# Mutational analysis of a minibinder against ribonuclease VapC

The target is ribonuclease VapC from Clostridia.

Target sequence: MKVVVDTNIIIDHLRGIPQATKQLQEIENGNFEGLISTVVIMELLAAPKPKISEKRLVAINNLLQIFEHLPVDGQIATVAGNLLSQYRASHGLEPMDALIGATALVNDAVLFTLSKKHFKFIKGLVTIDPYLVEED

Starting binder sequence: MSLRDRIRAYLREQGYKDGPDVRYAISLFVQIAKDNDMSPDEGFEFLVRQARTETFKRLMRRQ

A model of the two together, with the target as the first chain:
């Protein structure tokens, strides 16, 4: 199954949140085909601190290797623009969320996100909060 | 029959071994159906569609 991972799950892992680490381990173990938008890479590196520590930068780079990196190409940008045209005024869809949602739609992927309310109105987009998945 | 039981039976029929990875996949697709307000039939059909993809088959073969 293809999954697009939202920025907050990666941030939670870097903060030591066990549920995020478990989810990323499922991707590393090959239970999912992990996809990441290059805009998520931008968000991770844009931290407002004076500088990202060498240790944190190494951790980010190692983590990013478990994903296929998807650039915002013309197709994704077009889909994102159409999403904003449909949902910005009615539902407050933000440009960054439109790009992440478009990446999932173009790739027929499930979006792993902690912010389902930002996406649930987008027709055809399948989302999951992976922290809510119950153990069998 | 619950959605969970339908998915378990389907994956067994497709030749996947019962184990931690299958149990996690079942719980994941049940939660996807819940998070997207899918009926049990819609949730099952979503899993079947995902199970037909080469990406799903490739990942599940690693077991």
């Amino acid at each position: 199954m293809k999954v697009v991972v939202d920025t907050n799950i990666i941030i939670d892992h870097l903060r030591g949140i066990p549920q995020a680490t478990k989810q990323l381990q499922e991707i590393e173990n090959g239970n999912f085909e992990g996809l990441i938008s290059t805009v998520v890479i931008m968000e991770l590196l844009a931290a407002p601190k004076p500088k990202i520590s060498e240790k944190r930068l190494v951790a980010i780079n190692n983590l990013l290797q478990i994903f296929e990196h998807l650039p915002v190409d013309g197709q994704i940008a077009t889909v994102a623009g159409n999403l904003l045209s449909q949902y910005r005024a009615s539902h407050g869809l933000e440009p960054m969320d439109a790009l992440i949602g478009a990446t999932a739609l173009v790739n027929d992927a499930v979006l792993f996100t902690l912010s389902k309310k930002h996406f649930k109105f987008i027709k055809g987009l399948v989302t999951i909060d992976p922290y809510l998945v119950e153990e069998d | 029959m619950s959605l969970r039981d339908r998915i378990r039976a389907y994956l067994r029929e497709q030749g996947y071994k019962d184990g931690p990875d299958v149990r996690y996949a079942i719980s994941l697709f049940v939660q996807i159906a819940k998070d997207n307000d899918m009926s049990p039939d819609e949730g099952f059909e979503f899993l079947v569609r995902q199970a037909r993809t080469e990406t799903f088959k490739r990942l599940m073969r690693r077991q």

All structures and outcomes described here are computed predictions, and none has been tested experimentally.

## D35F

The D35F mutation is predicted to be inconsequential for binding. In binder helix 2, Asp35 forms a salt bridge with target Lys116 and a hydrogen bond to the backbone of target Asp129. Phenylalanine gives up both, but lies against target Lys116, Thr127, Ile128, Asp129 and Leu132, while binder Gln31 loses contact with target Ile128 and Leu132. The gains and losses may cancel, and the starting sequence remains the working design.

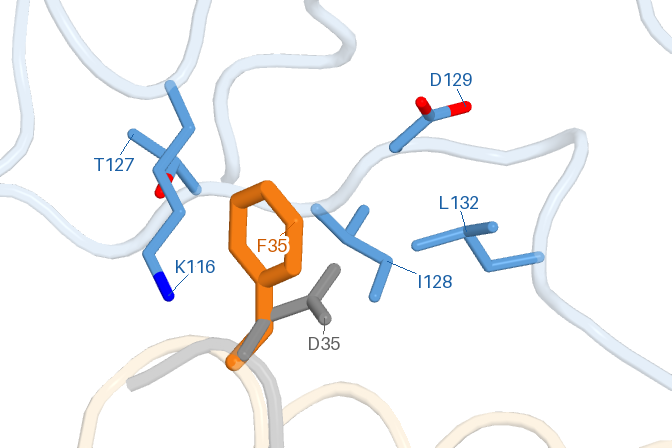
D35F is shown with the old side chain in gray, the new one in orange, and target Lys116, Thr127, Ile128, Asp129 and Leu132 in blue. In every panel, a dashed line is a polar contact in that particular model; only those that persist from model to model count as bonds in the text.

## R62Q

For the R62Q mutant, predicted affinity stays level with the working design. Binder Arg62, in the C-terminal loop, only grazes target Asn29, and glutamine makes no lasting contact. The position appears peripheral, and arginine stays.

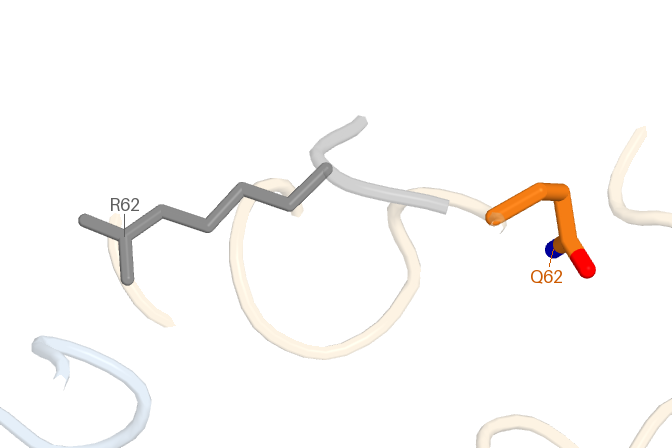
R62Q is shown with the old binder laid onto the new pose and no target residue close enough to draw.

## L59M

The L59M mutation boosts predicted affinity for the target. In binder helix 4, Leu59 rests against target Asn31, whereas the longer, more flexible methionine also reaches target Phe32. This comparison alone does not establish that the added contact causes the gain. Met59 enters the working design.

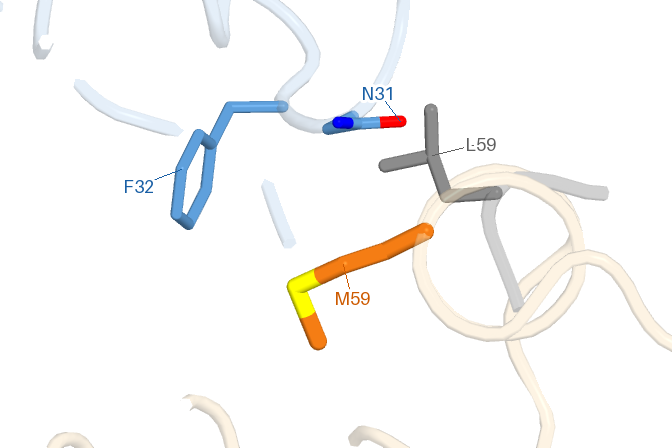
L59M is shown beside target Asn31 and Phe32, with the old binder laid onto the new pose.

## F46L

For the F46L mutant, the modelled interface binds worse. Phe46, in binder helix 3, covers target Val110 and Val126, but leucine only brushes Val126. Binder Arg23 also loses its contact with target Asp136. The smaller side chain probably cannot span this hydrophobic patch, and Phe46 is retained.

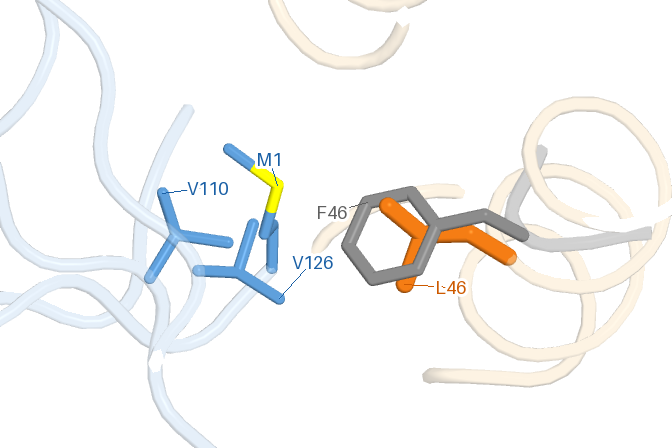
F46L is shown with target Met1, Val110 and Val126.

## R4A

The binder bearing R4A is expected to hold the target as well as the working design does. Arg4, in binder helix 1, forms a salt bridge with target Asp136, and alanine makes no stable contact. An ion pair at the very end of the target chain may be too mobile to contribute much. The mutation is not adopted.

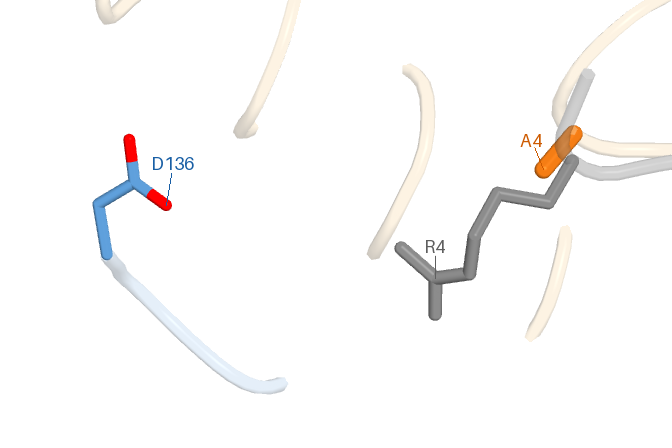
R4A is shown with target Asp136.

## M59N

Relative to the working design, M59N is predicted to bind about the same. Asparagine keeps the helix 4 contact with target Asn31 but not that with Phe32, and binder Thr55 parts from target Glu33. Reaching Phe32 therefore seems dispensable here, and the contacts do not explain why methionine outperforms leucine. Met59 stays.

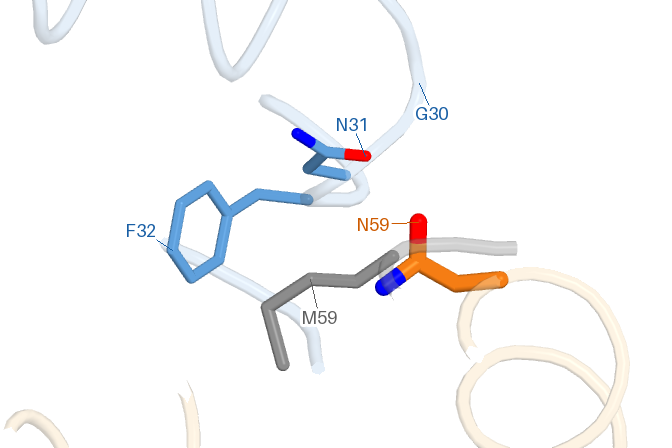
M59N is shown with target Gly30, Asn31 and Phe32.

## D35Y

The computed verdict on D35Y is that it makes little difference. Tyrosine lies against target Lys116, Ile128 and Leu132, without the salt bridge or hydrogen bond of aspartate. Binder Gln31 loses its packing against target Ile128, Leu132 and Val133. As with phenylalanine, the ring seems to gain surface at its neighbour's expense, and Asp35 is kept.

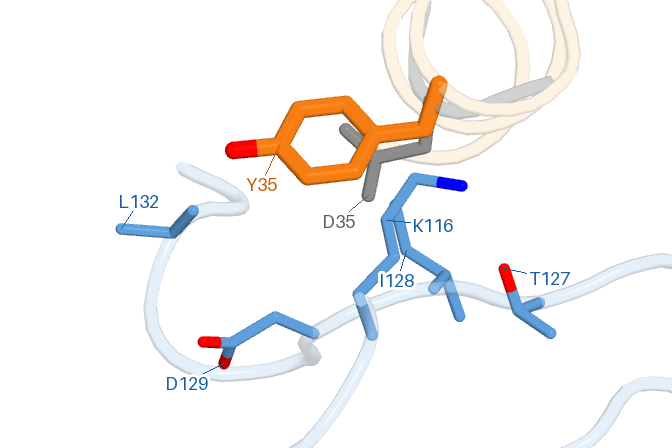
D35Y is shown with target Lys116, Thr127, Ile128, Asp129 and Leu132.

## L28M, I32M and N36V

For the mutant combining L28M, I32M and N36V, predicted affinity falls sharply. The three positions share a face of binder helix 2. Leu28 contacts target Phe32 and Val133, Ile32 contacts target Met1 and Ile128, and Asn36 touches target Val126 while hydrogen bonding to the backbone of target Thr127.

The mutant cannot be placed reliably on the target, so its contacts are unknown. A valine side chain cannot hydrogen bond, and the methionines may fit less snugly, but no single mutation can be blamed. All three are discarded.

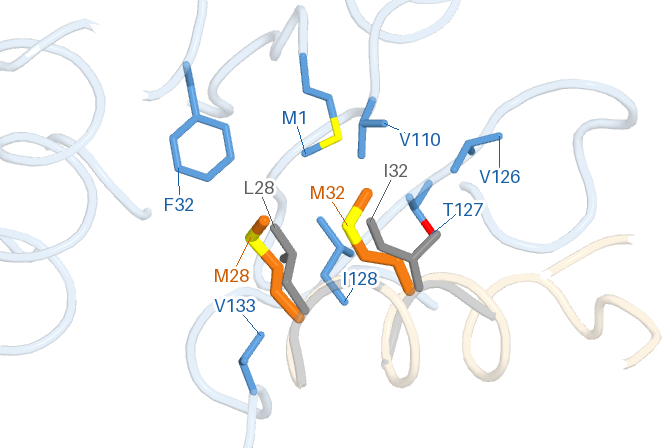
L28M and I32M are shown with the mutant laid onto the earlier design's pose, near target residues including Met1, Phe32, Ile128 and Val133.

## D35N

The D35N mutation leaves predicted affinity intact. Asparagine still touches target Lys116 and Ile128, and exchanges the salt bridge and the Asp129 bond for hydrogen bonds to target Thr127 and Lys116. Together with the aromatic mutants, this suggests that binder position 35 does not need a negative charge. The working design is unchanged.

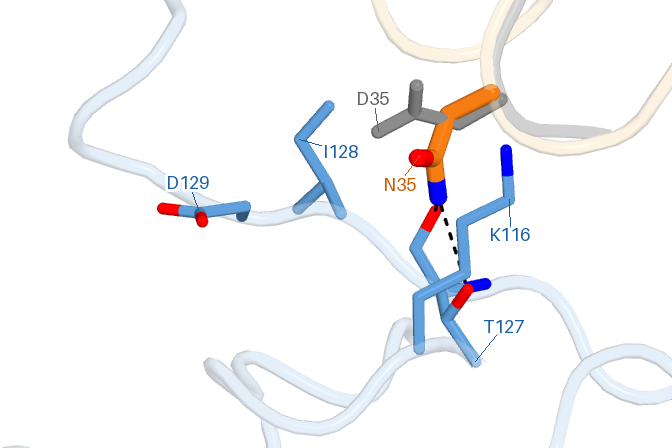
D35N is shown with target Lys116, Thr127, Ile128 and Asp129.

## R23H

For the R23H mutant, the modelled interface binds no differently. Arginine and histidine at this site in binder helix 2 both lean on target Asp136, so the contact apparently does not require the length or full charge of arginine. Arg23 remains.

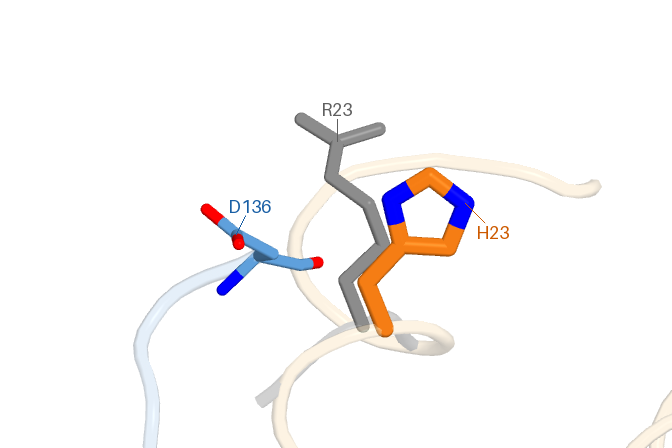
R23H is shown with target Asp136.

## F29L

The binder bearing F29L is predicted to hold the target less well than the working design. Phe29, in binder helix 2, sits against target Met1, whereas leucine has no persistent target contact. Binder Phe46 also loses target Val110. New contacts from binder Tyr24 to target Gln23 and from binder Leu28 to target Met1 evidently do not compensate. Disturbed packing around Met1 and Val110 may be responsible, and the mutation is rejected.

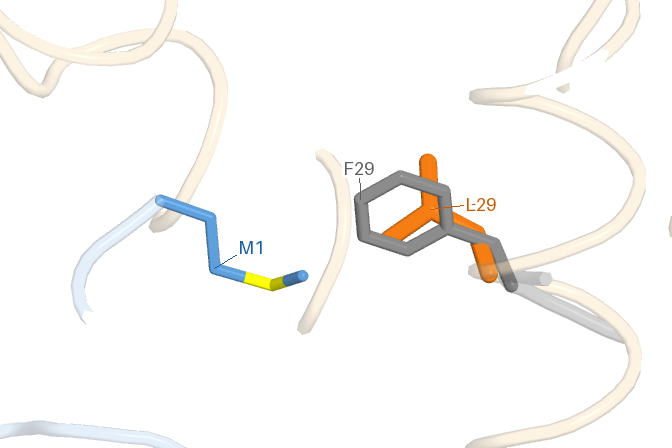
F29L is shown with target Met1.

## R58N

Relative to the working design, R58N is expected to bind far better. Arg58, in binder helix 4, hydrogen bonds to the backbone of target Gly30. Asparagine keeps that bond and adds bonds to target Asn31 and the backbone of target Asn29. Its short amide, which both donates and accepts hydrogen bonds, probably matches this polar stretch more closely.

Elsewhere, binder Phe46 gains target Met1 and binder Thr55 gains target Asn31, while binder Asp35 loses its bond to target Asp129. Asn58 joins Met59 in the working design.

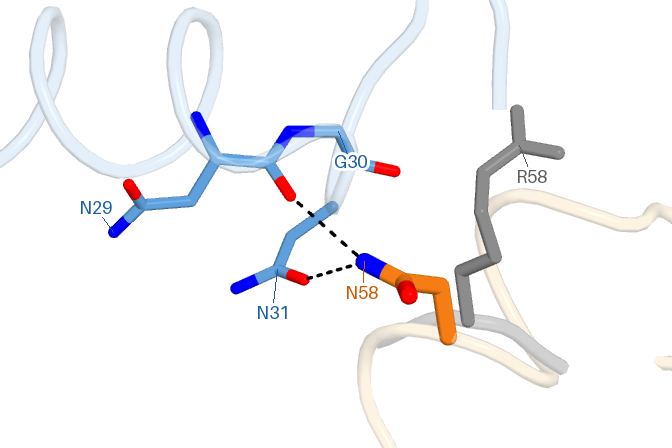
R58N is shown with target Asn29, Gly30 and Asn31.

## Q31F

The computed verdict on Q31F is that it is strongly detrimental. Gln31, in binder helix 2, contacts target Ile128 and Val133, and phenylalanine keeps both while adding target Leu132. However, binder Tyr24 loses target Phe32 and Val133, and binder Met59 also loses Phe32. The bulky ring may shift how the binder sits, outweighing its local gain. Gln31 is retained.

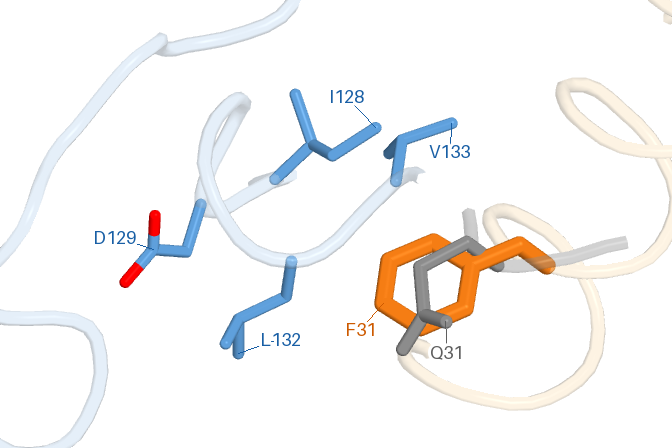
Q31F is shown with target Ile128, Asp129, Leu132 and Val133.

## S27D, Q50H and F56L

For the mutant combining S27D, Q50H and F56L, predicted affinity drops steeply. Ser27, in binder helix 2, hydrogen bonds to the backbone of target Glu134, whereas aspartate lies against target Glu135, where like charges may repel. In helix 3, Q50H trades contact with target Met1 for target Asp108. In helix 4, F56L removes a marginal contact with Met1.

Binder Tyr24 and Leu28 also lose target Val133, and binder Phe46 loses Met1, despite new contacts from binder Gln31 and Thr55. The three mutations cannot be judged separately, and none is carried forward.

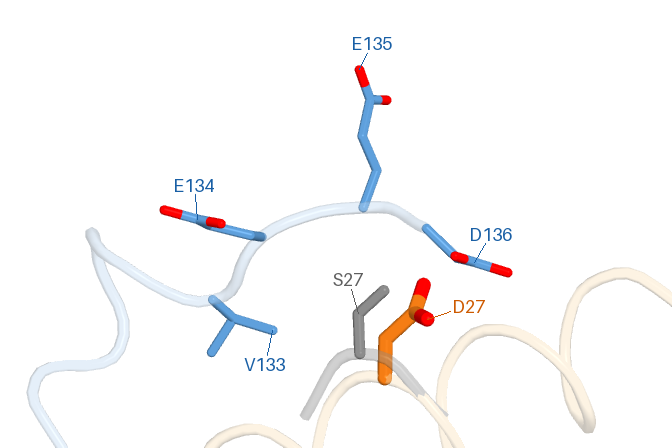
S27D is shown with target Val133, Glu134, Glu135 and Asp136.

## F29I, R49K and T55S

Together, F29I, R49K and T55S raise predicted affinity. In binder helix 3, Arg49 has no stable partner on the target, but lysine forms a salt bridge with target Asp108. In helix 4, Ser55 keeps threonine's hydrogen bond to the target Met1 backbone and its contact with target Phe32, while releasing Asn31 and Glu33.

Unlike phenylalanine, binder Ile29 only skims Met1, but binder Leu28 and Phe56 now rest against it. Binder Phe46 also keeps target Val110, which may distinguish this mutant from F29L. The salt bridge plausibly helps, although no mutation is isolated. All three enter the working design.

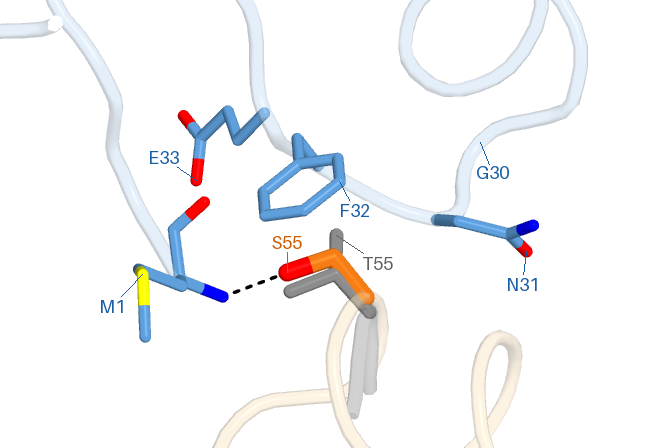
T55S is shown with target Met1, Gly30, Asn31, Phe32 and Glu33.

## Q50E

For the Q50E mutant, the modelled interface binds more weakly. Gln50, in binder helix 3, lies against target Met1. Glutamate keeps this contact and adds a hydrogen bond to the Met1 backbone, but binder Phe56 loses its hold on that residue. The lost packing, or the cost of partly burying a charge, may outweigh the new bond. Gln50 stays.

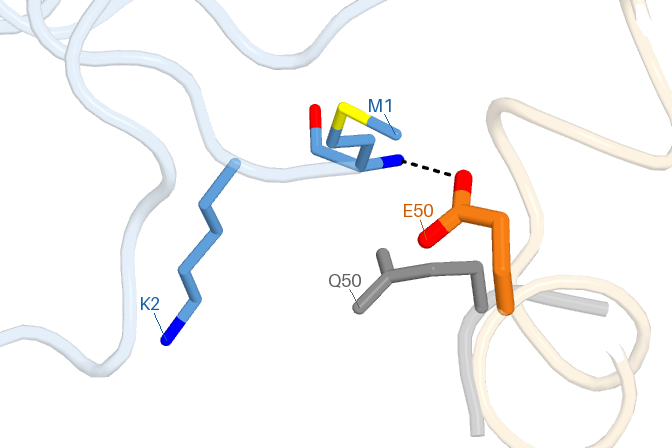
Q50E is shown with target Met1 and Lys2.

## The design with F29I, R49K, T55S, R58N and L59M

The best design carries these five mutations. It is predicted to bind far better than the starting binder, and its interface is modelled with confidence.

Final sequence: MSLRDRIRAYLREQGYKDGPDVRYAISLIVQIAKDNDMSPDEGFEFLVKQARTESFKNMMRRQ

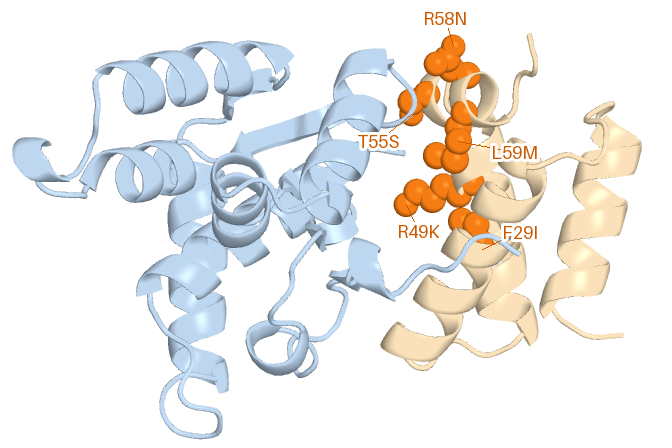
The whole final complex is shown with the target in pale blue, the binder in pale orange, and side chains that differ from the start as orange spheres.

The predictions favor hydrophobic coverage of target Met1, Phe32, Val110, Val126, Ile128 and Val133. Binder Leu28, Ile32 and Phe46 supply much of it, helped by Tyr24, Met38 and Phe56, and position 46 prefers the aromatic ring to leucine.

Around this patch, they favor short polar side chains that hydrogen bond to the target backbone. Binder Asn58 is the clearest case, while Ser27, Asn36 and Ser55 make similar bonds but are varied only in combination. Lys49 complements target Asp108, and position 59 does better with methionine than leucine while also accepting asparagine. Binder positions 4, 23, 35 and 62 tolerate the substitutions tried.

The predictions disfavor phenylalanine at binder position 31, glutamate at 50, leucine at 29 and, less certainly, an acid at 27 facing the target's acidic tail. They also argue against changing 28, 32 and 36 together to methionine, methionine and valine, and against adding a local contact at the expense of neighbouring packing on target Met1 or Val133.